The target was PaREP6, from the TACK group, with this sequence (possibly one domain of the protein): MSLEEWELIDEELRELRKRRADWDFIRKLSPELREAIEVYIERGDLRGAQHIADAPLDEFIEVLRRAKVWTG

The starting design was a nanobody, numbered here sequentially along its chain: QVQLQESGGGLVQAGGSLRLSCAASGSSLSGLVTGWYRQAPGKQRELVAVISSEDAAYADSVKGRFTISRDNAKNTVYLQMDSLRPEDTAVYYCNAGNKDDRSGLYWGQGTQVTVSS

The predicted pose of the binder on its target:
Amino acid sequence: MSLEEWELIDEELRELRKRRADWDFIRKLSPELREAIEVYIERGDLRGAQHIADAPLDEFIEVLRRAKVWTG
Amino acid sequence: QVQLQESGGGLVQAGGSLRLSCAASGSSLSGLVTGWYRQAPGKQRELVAVISSEDAAYADSVKGRFTISRDNAKNTVYLQMDSLRPEDTAVYYCNAGNKDDRSGLYWGQGTQVTVSS
Repeated sequence: MSLEEWELIDEELRELRKRRADWDFIRKLSPELREAIEVYIERGDLRGAQHIADAPLDEFIEVLRRAKVWTG
Repeated sequence: QVQLQESGGGLVQAGGSLRLSCAASGSSLSGLVTGWYRQAPGKQRELVAVISSEDAAYADSVKGRFTISRDNAKNTVYLQMDSLRPEDTAVYYCNAGNKDDRSGLYWGQGTQVTVSS
């Protein structure tokens, strides 16, 4: 069943997001934005993370881009 | 369902270049996350590069040397590999899937890349 295989792929994508991310930039964000980005890096869940950020989706996507977080 | 077929592997000397292709049939790659992975003998499979409609990203070991791209008209994803090194020797696999709903994860059969010194 591919559910276990997806868990392995998720781990790889999570590590990719962690390695590419600009943690110096992220560290300087507001607590809400920092938490939201960290949740996105961990889970890849754009809408869930955007709700934590409490920001419009397009603004949250731009913060992800500035943080160099791969969005896929 | 999506079927993936890799091609373009072979034997190349260090410093050389290869271009791998991953042709998809059955359904469009548009909207999917597509990646290249590799597995060398005795090692775990590792992510090499990944692409979506918005962005591409690379493993640190290949950044600056490899480029992933997608041609939606040909329903094909490419991996351009430049400045090849012996440690790039591996079987290279492409995959595709919809990460949002996690239904369906498709793999090609792999293509061998061997880099000699």

Nothing was measured in a laboratory: the structures and the effect of each mutation were all predicted by computer.

In the first round, the nanobody's CDR3 received D101P, and computed binding went down sharply. D101 had made no stable contact with the target, yet with proline in its place the complex could no longer be modelled with confidence. Proline restricts the backbone and lacks an amide hydrogen, so it may have disturbed the loop that presented the neighbouring R102 to the target's W6 and D10. The starting design remained the reference, the best design so far.

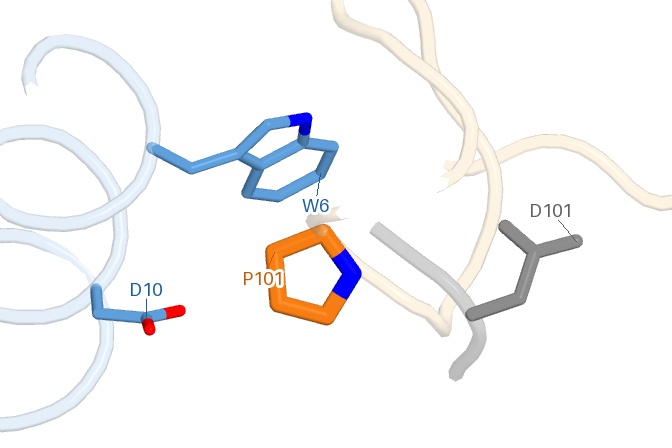
D101P laid onto the earlier design's pose near target W6 and D10, with the old side chain in gray, the new one in orange and target residues in blue. The close-ups each come from a single predicted structure, whose polar contacts are dashed; some don't hold up in repeat predictions, and the text doesn't count them.

G97F, also in CDR3, was expected to enhance affinity greatly. Glycine had only grazed the target's W6, whereas phenylalanine packed against both W6 and I9. These helical residues lie about one turn apart and offer a shared hydrophobic surface, which the ring probably covered where glycine had left a gap. Elsewhere, the binder's R45 gained packing on target L8, and its L105 on target I9. Two hydrogen bonds disappeared, from binder D55 to target W70 and from binder W107 to target E5. The F97 design became the reference.

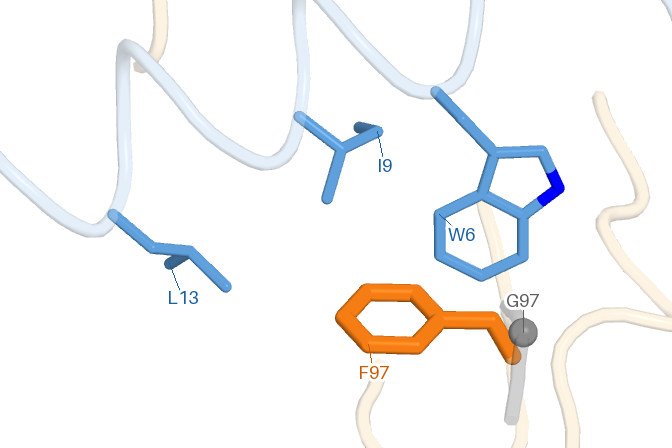
G97F with target residues W6, I9 and L13.

With D55N in CDR2, computed binding stayed about level. Aspartate had formed a salt bridge with the target's R20 and packed on its W70. Asparagine, similar in size but neutral, lost the salt bridge, kept the packing and made a backbone hydrogen bond to W70. Either the new bond compensated or the charge pair had contributed little. The reference kept D55.

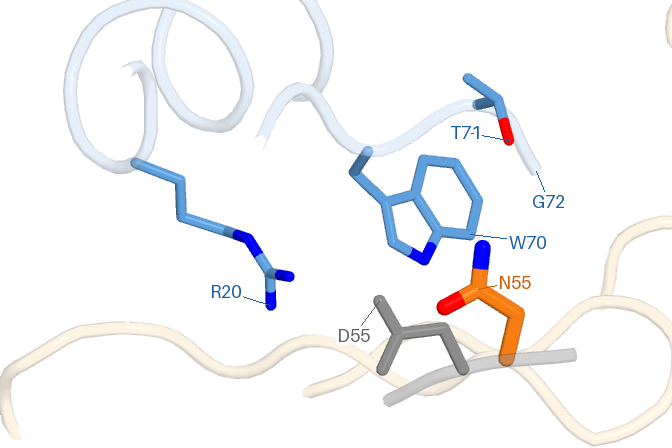
D55N with target residues R20, W70, T71 and G72.

The next round introduced A57L in CDR2, which was expected to hurt binding. Alanine had rested against the target's helical L16 and its loop residue W70. Leucine retained both contacts and also reached target R20. An added contact is not necessarily favorable: the alanine methyl group may already have filled the available space, leaving the branched side chain crowded. The mutation was dropped.

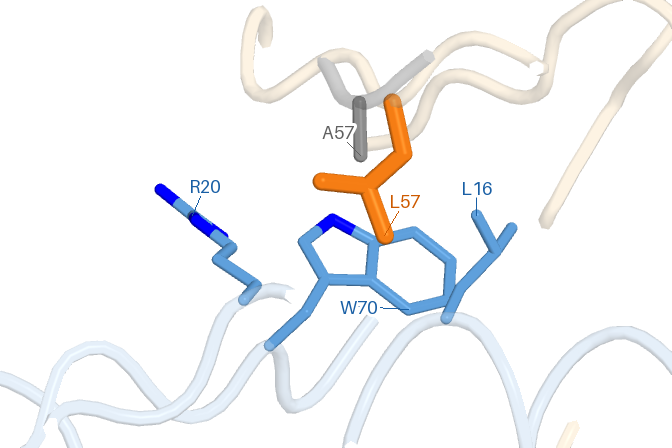
A57L with target residues L16, R20 and W70.

S103T, in CDR3, made no appreciable difference to predicted affinity. Serine had just brushed the target's N-terminal M1, and threonine had no consistent partner. The binder's L105 also lost its packing on M1. Chain ends are often mobile, which may explain why these contacts could be given up at so little cost. S103 was retained.

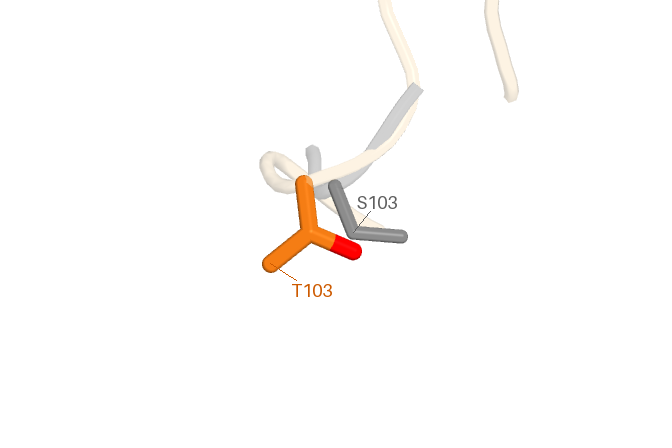
S103T, with no target residue close enough to be drawn.

Computed binding fell steeply with A57H. Where the binder's alanine had touched target L16 and W70, histidine packed on L16 and R20 and no longer met W70. The binder's D55 lost its packing on W70 as well. A rigid, polar ring at this position seemed to separate part of CDR2 from the tryptophan. Together with the leucine result, this suggested a site with room for only a small side chain, and the reference kept alanine.

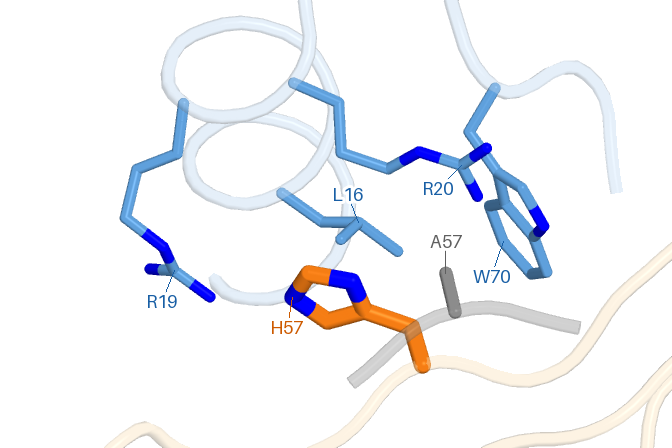
A57H with target residues L16, R19, R20 and W70.

K99V, in CDR3, was expected neither to help nor to hurt. Valine packed on the target's terminal G72, as lysine had done. In CDR2, S52 gained a hydrogen bond to the backbone of target T71, and D55 gained a backbone hydrogen bond to target W70, without any net predicted benefit. Lysine's length and positive charge thus appeared dispensable, but the mutation was not carried forward.

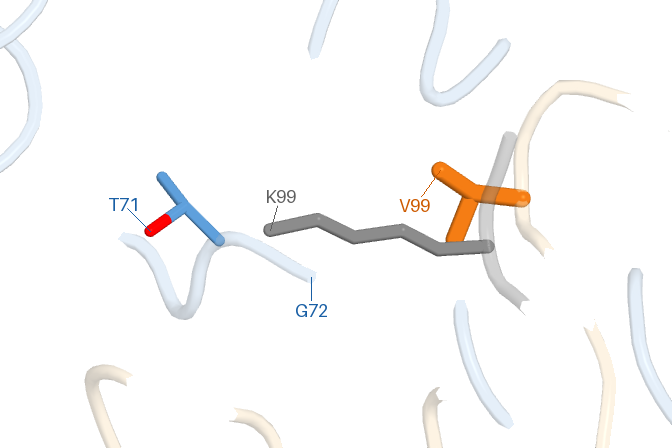
K99V with target residues T71 and G72.

After A59G in CDR2, computed binding was essentially unchanged. Alanine and glycine each made only glancing contact with the target's R19. Removing a methyl group can be costly when it is buried, but this one apparently covered too little of the target to matter. The reference stayed as it was.

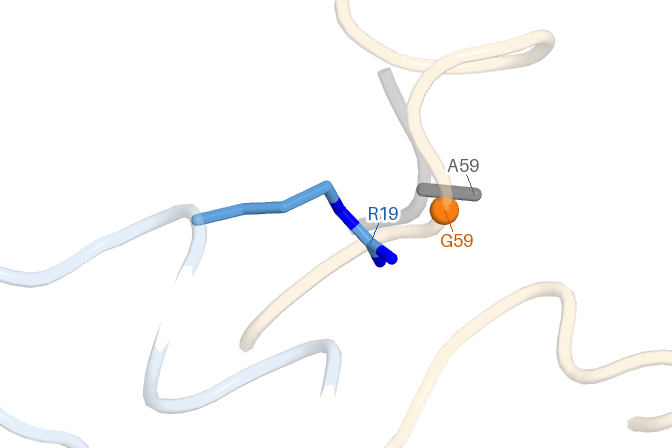
A59G with target residue R19.

K99Y likewise left predicted affinity about where it had been, although the contacts changed considerably. Lysine had lain against target G72, while tyrosine packed on target L13 and formed a hydrogen bond with target R17. The new interactions may simply have balanced what was lost. Binder position 99 had now accepted a charged, a small branched and an aromatic side chain with no clear preference, and lysine was kept.

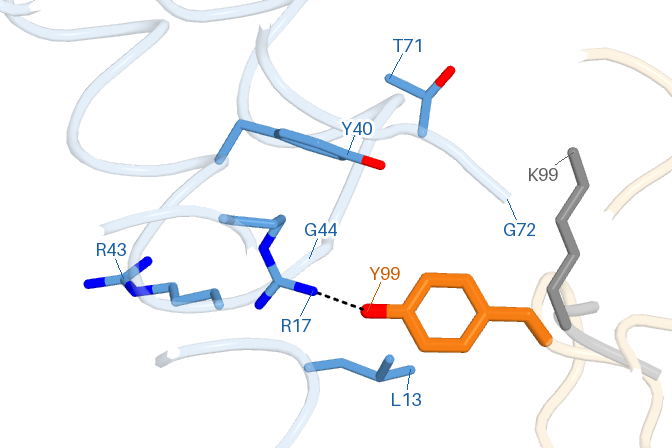
K99Y with nearby target residues including L13, R17, T71 and G72.

The CDR3 mutation R102M was expected to reduce affinity. Arginine had done three jobs, packing on the target's W6, making a backbone hydrogen bond to it and forming a salt bridge with the target's D10. Methionine preserved only the packing. Its flexible, nonpolar chain could imitate the stem of arginine but not the charged tip. Because two polar interactions vanished together, this round alone could not show which mattered more. R102 stayed.

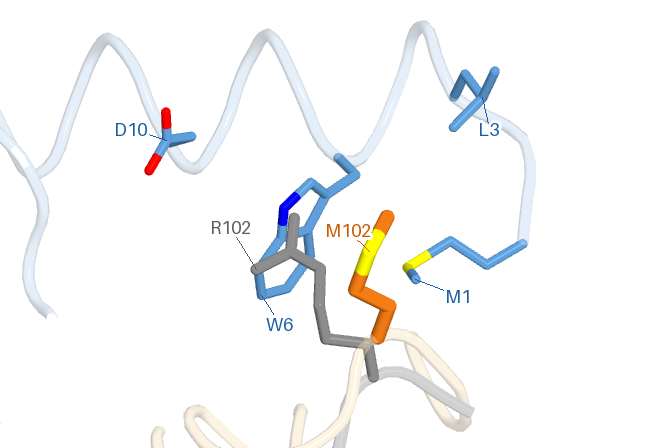
R102M with target residues M1, L3, W6 and D10.

Computed binding went up with F97Y. Tyrosine packed on the target's W6 and I9 just as phenylalanine had, and the binder's S52 lost its packing on target G72. The mutation preserved the aromatic ring and added a hydroxyl group, but no hydrogen bond from that group was identified, so the contacts did not explain the gain. The Y97 design became the new reference.

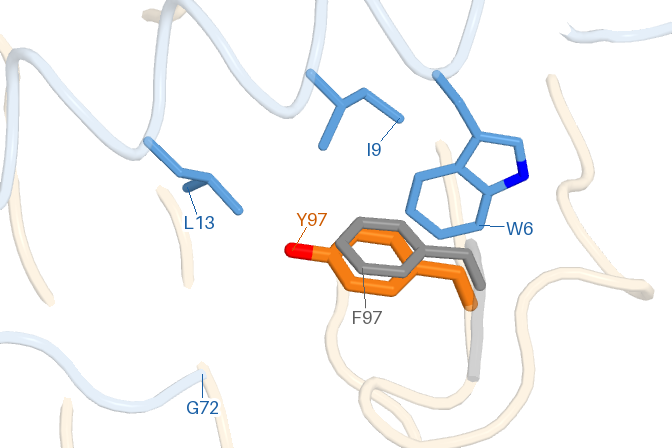
F97Y with target residues W6, I9, L13 and G72.

A57L was then tried on the Y97 reference, where it was expected to hurt binding severely. Leucine again added target R20 to alanine's contacts with L16 and W70. This time the binder's S52 also left W70, instead packing on target G72 and hydrogen bonding to its backbone. That shift was consistent with a bulky residue forcing CDR2 and the target's tail into a less favorable arrangement. Leucine had now been disfavored in two backgrounds, and alanine remained.

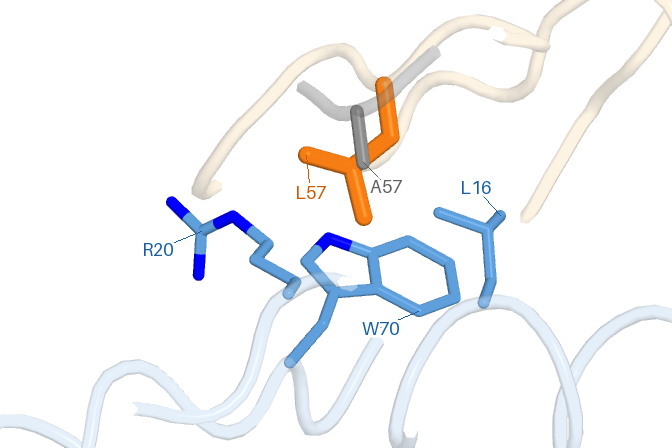
A57L with target residues L16, R20 and W70.

Y97L brought a large drop in computed binding. Leucine still touched the target's W6 and I9, but the surrounding interface rearranged. The binder's V33 moved from target G72 to W70, and its Y37 lost packing on target E12. Binder R45 exchanged packing on target L8 for a salt bridge with E5, while binder D55 gained a backbone hydrogen bond to target W70. Hydrophobicity alone was apparently insufficient at position 97, where a broad, flat ring probably seated the helix better. The reference kept tyrosine.

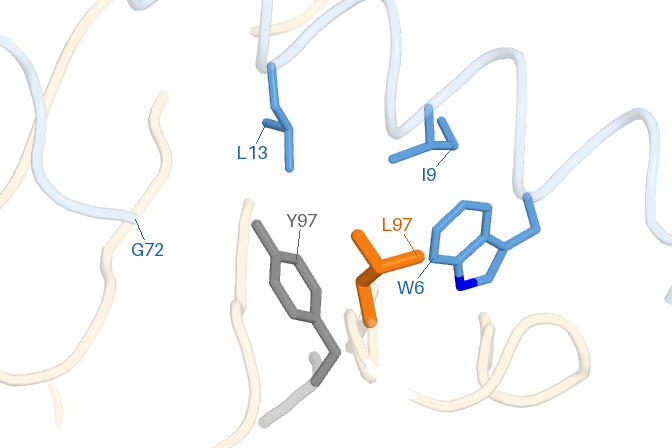
Y97L with target residues W6, I9, L13 and G72.

In CDR2, D55Y was expected to reduce affinity substantially. Tyrosine kept aspartate's packing on the target's W70 but lost the salt bridge with the target's R20. The missing charge was unlikely to be the whole explanation, since asparagine had given up the same salt bridge with little effect. More plausibly, the large ring fitted poorly beside W70 and supplied no compensating polar interaction. The mutation was discarded.

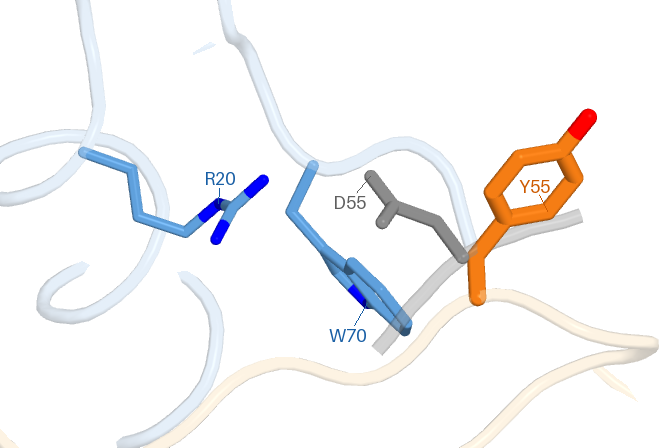
D55Y with target residues R20 and W70.

Computed binding went down when CDR3 received L105Y. Leucine had packed on the target's E5, W6 and I9. Tyrosine retained W6 and I9 but touched M1 in place of E5. The larger side chain may have sat less comfortably against the start of the helix. Although an aromatic ring at binder position 97 suited this same W6 and I9 surface, the preference did not extend to position 105, and leucine was retained.

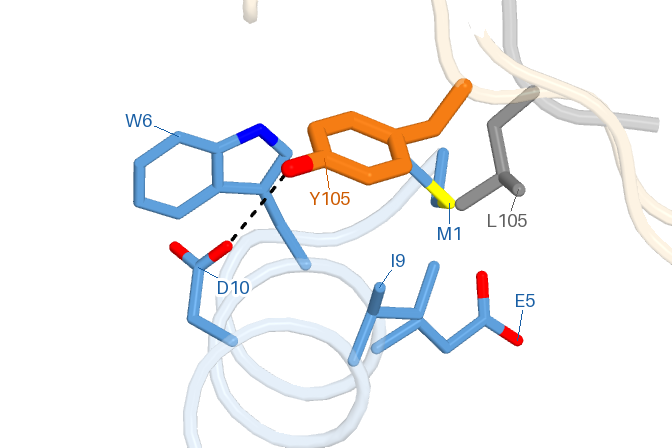
L105Y with target residues M1, E5, W6, I9 and D10.

G104S, next door in CDR3, had no clear effect on predicted affinity. Glycine had made marginal contact with the target's W6, and serine made no lasting contact at all. A loop glycine is sometimes needed for an unusual backbone conformation, but this one appeared replaceable by a small polar residue. The reference was unchanged.

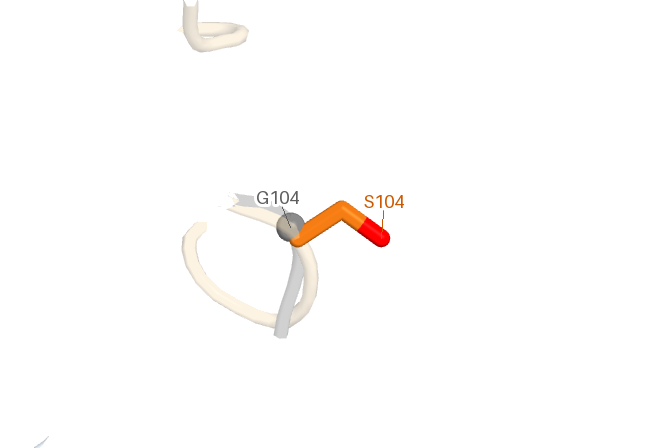
G104S, with no target residue near enough to be drawn.

For A59S in CDR2, computed binding held steady. Serine, like alanine, only skimmed the target's R19, and its hydroxyl group gained no hydrogen bond to the target. This agreed with the earlier glycine result and marked binder position 59 as a peripheral site where small residues were interchangeable. A59 was kept.

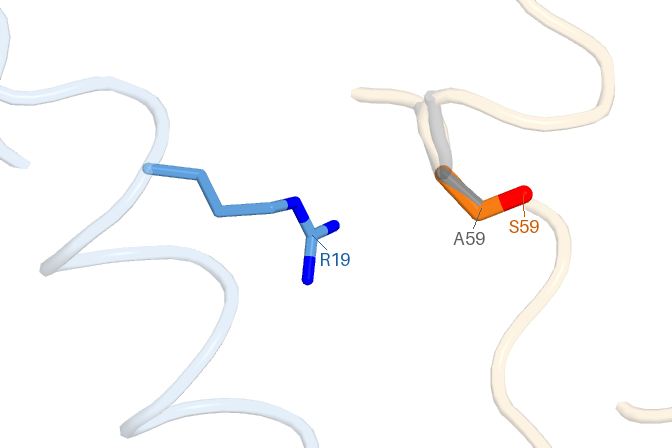
A59S with target residue R19.

R102L, in CDR3, was expected to hurt binding. Leucine preserved both the packing on the target's W6 and the backbone hydrogen bond to it, losing only the salt bridge with the target's D10. This helped to interpret the methionine result: both uncharged replacements lowered predicted affinity, whether or not the hydrogen bond survived. The charge pair with D10 was therefore the likeliest reason for the preference for arginine, which stayed in the reference.

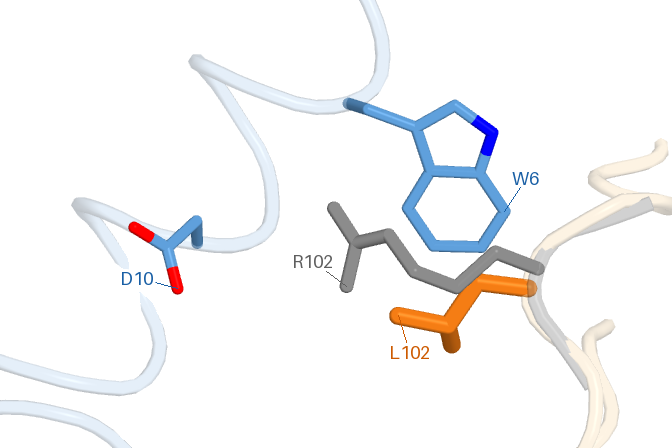
R102L with target residues W6 and D10.

With L105P in CDR3, computed binding went neither up nor down to any clear degree. Proline kept leucine's packing on the target's W6 and I9 but lost E5. The binder's K99 gained a hydrogen bond to the backbone of target T71, and a backbone hydrogen bond to target W6 now came from binder G104 instead of R102. Since the E5 contact was dispensable here, tyrosine's earlier penalty more likely reflected its bulk. The loop accommodated proline at 105, unlike at 101, but the reference retained leucine.

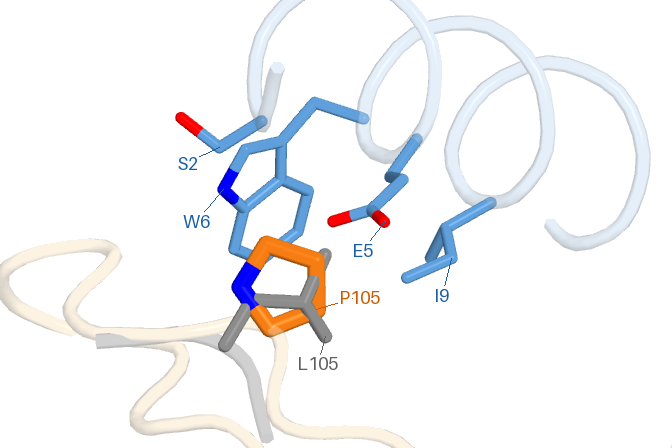
L105P with target residues S2, E5, W6 and I9.

The best design overall differed from the start only by G97Y, reached through G97F and then F97Y. Its interface was modelled with confidence, and its computed binding was far above that of the starting nanobody.

Its sequence was: QVQLQESGGGLVQAGGSLRLSCAASGSSLSGLVTGWYRQAPGKQRELVAVISSEDAAYADSVKGRFTISRDNAKNTVYLQMDSLRPEDTAVYYCNAYNKDDRSGLYWGQGTQVTVSS

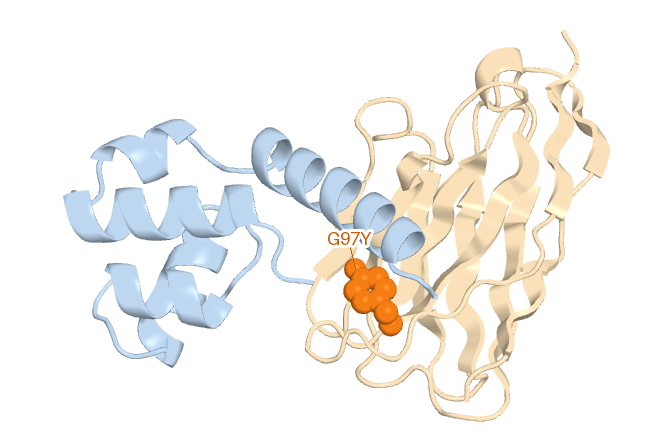
The whole final complex, with the target in pale blue, the binder in pale orange and the side chain that differs from the start as orange spheres.

Taken together, the predictions favored a binder that covered the target's helical W6 and I9 with an aromatic ring at position 97, tyrosine ahead of phenylalanine, with glycine and leucine both poor choices. Beside it, they favored a compact nonpolar residue at binder position 105, either leucine or proline, and arginine at 102 to pack on target W6 and pair with target D10. At the patch formed by target L16, R20 and W70, they favored alanine at binder position 57 and a short polar residue, aspartate or asparagine, at 55.

Other binder residues supported the modelled interface, though their preferences were never tested. V33, V50 and S52 lay against the target's tail at W70 and G72. In the framework, Y37, R45, L47 and W107 packed along target L8, I9, E12 and L16, and D60 formed a salt bridge with target R19. Binder positions 59, 99, 103 and 104 tolerated the substitutions tried but gained nothing from them. The predictions argued against bulky residues at binder positions 55 and 57, tyrosine at 105, loss of the positive charge at 102, and proline at 101, a position that mattered even without a stable contact with the target.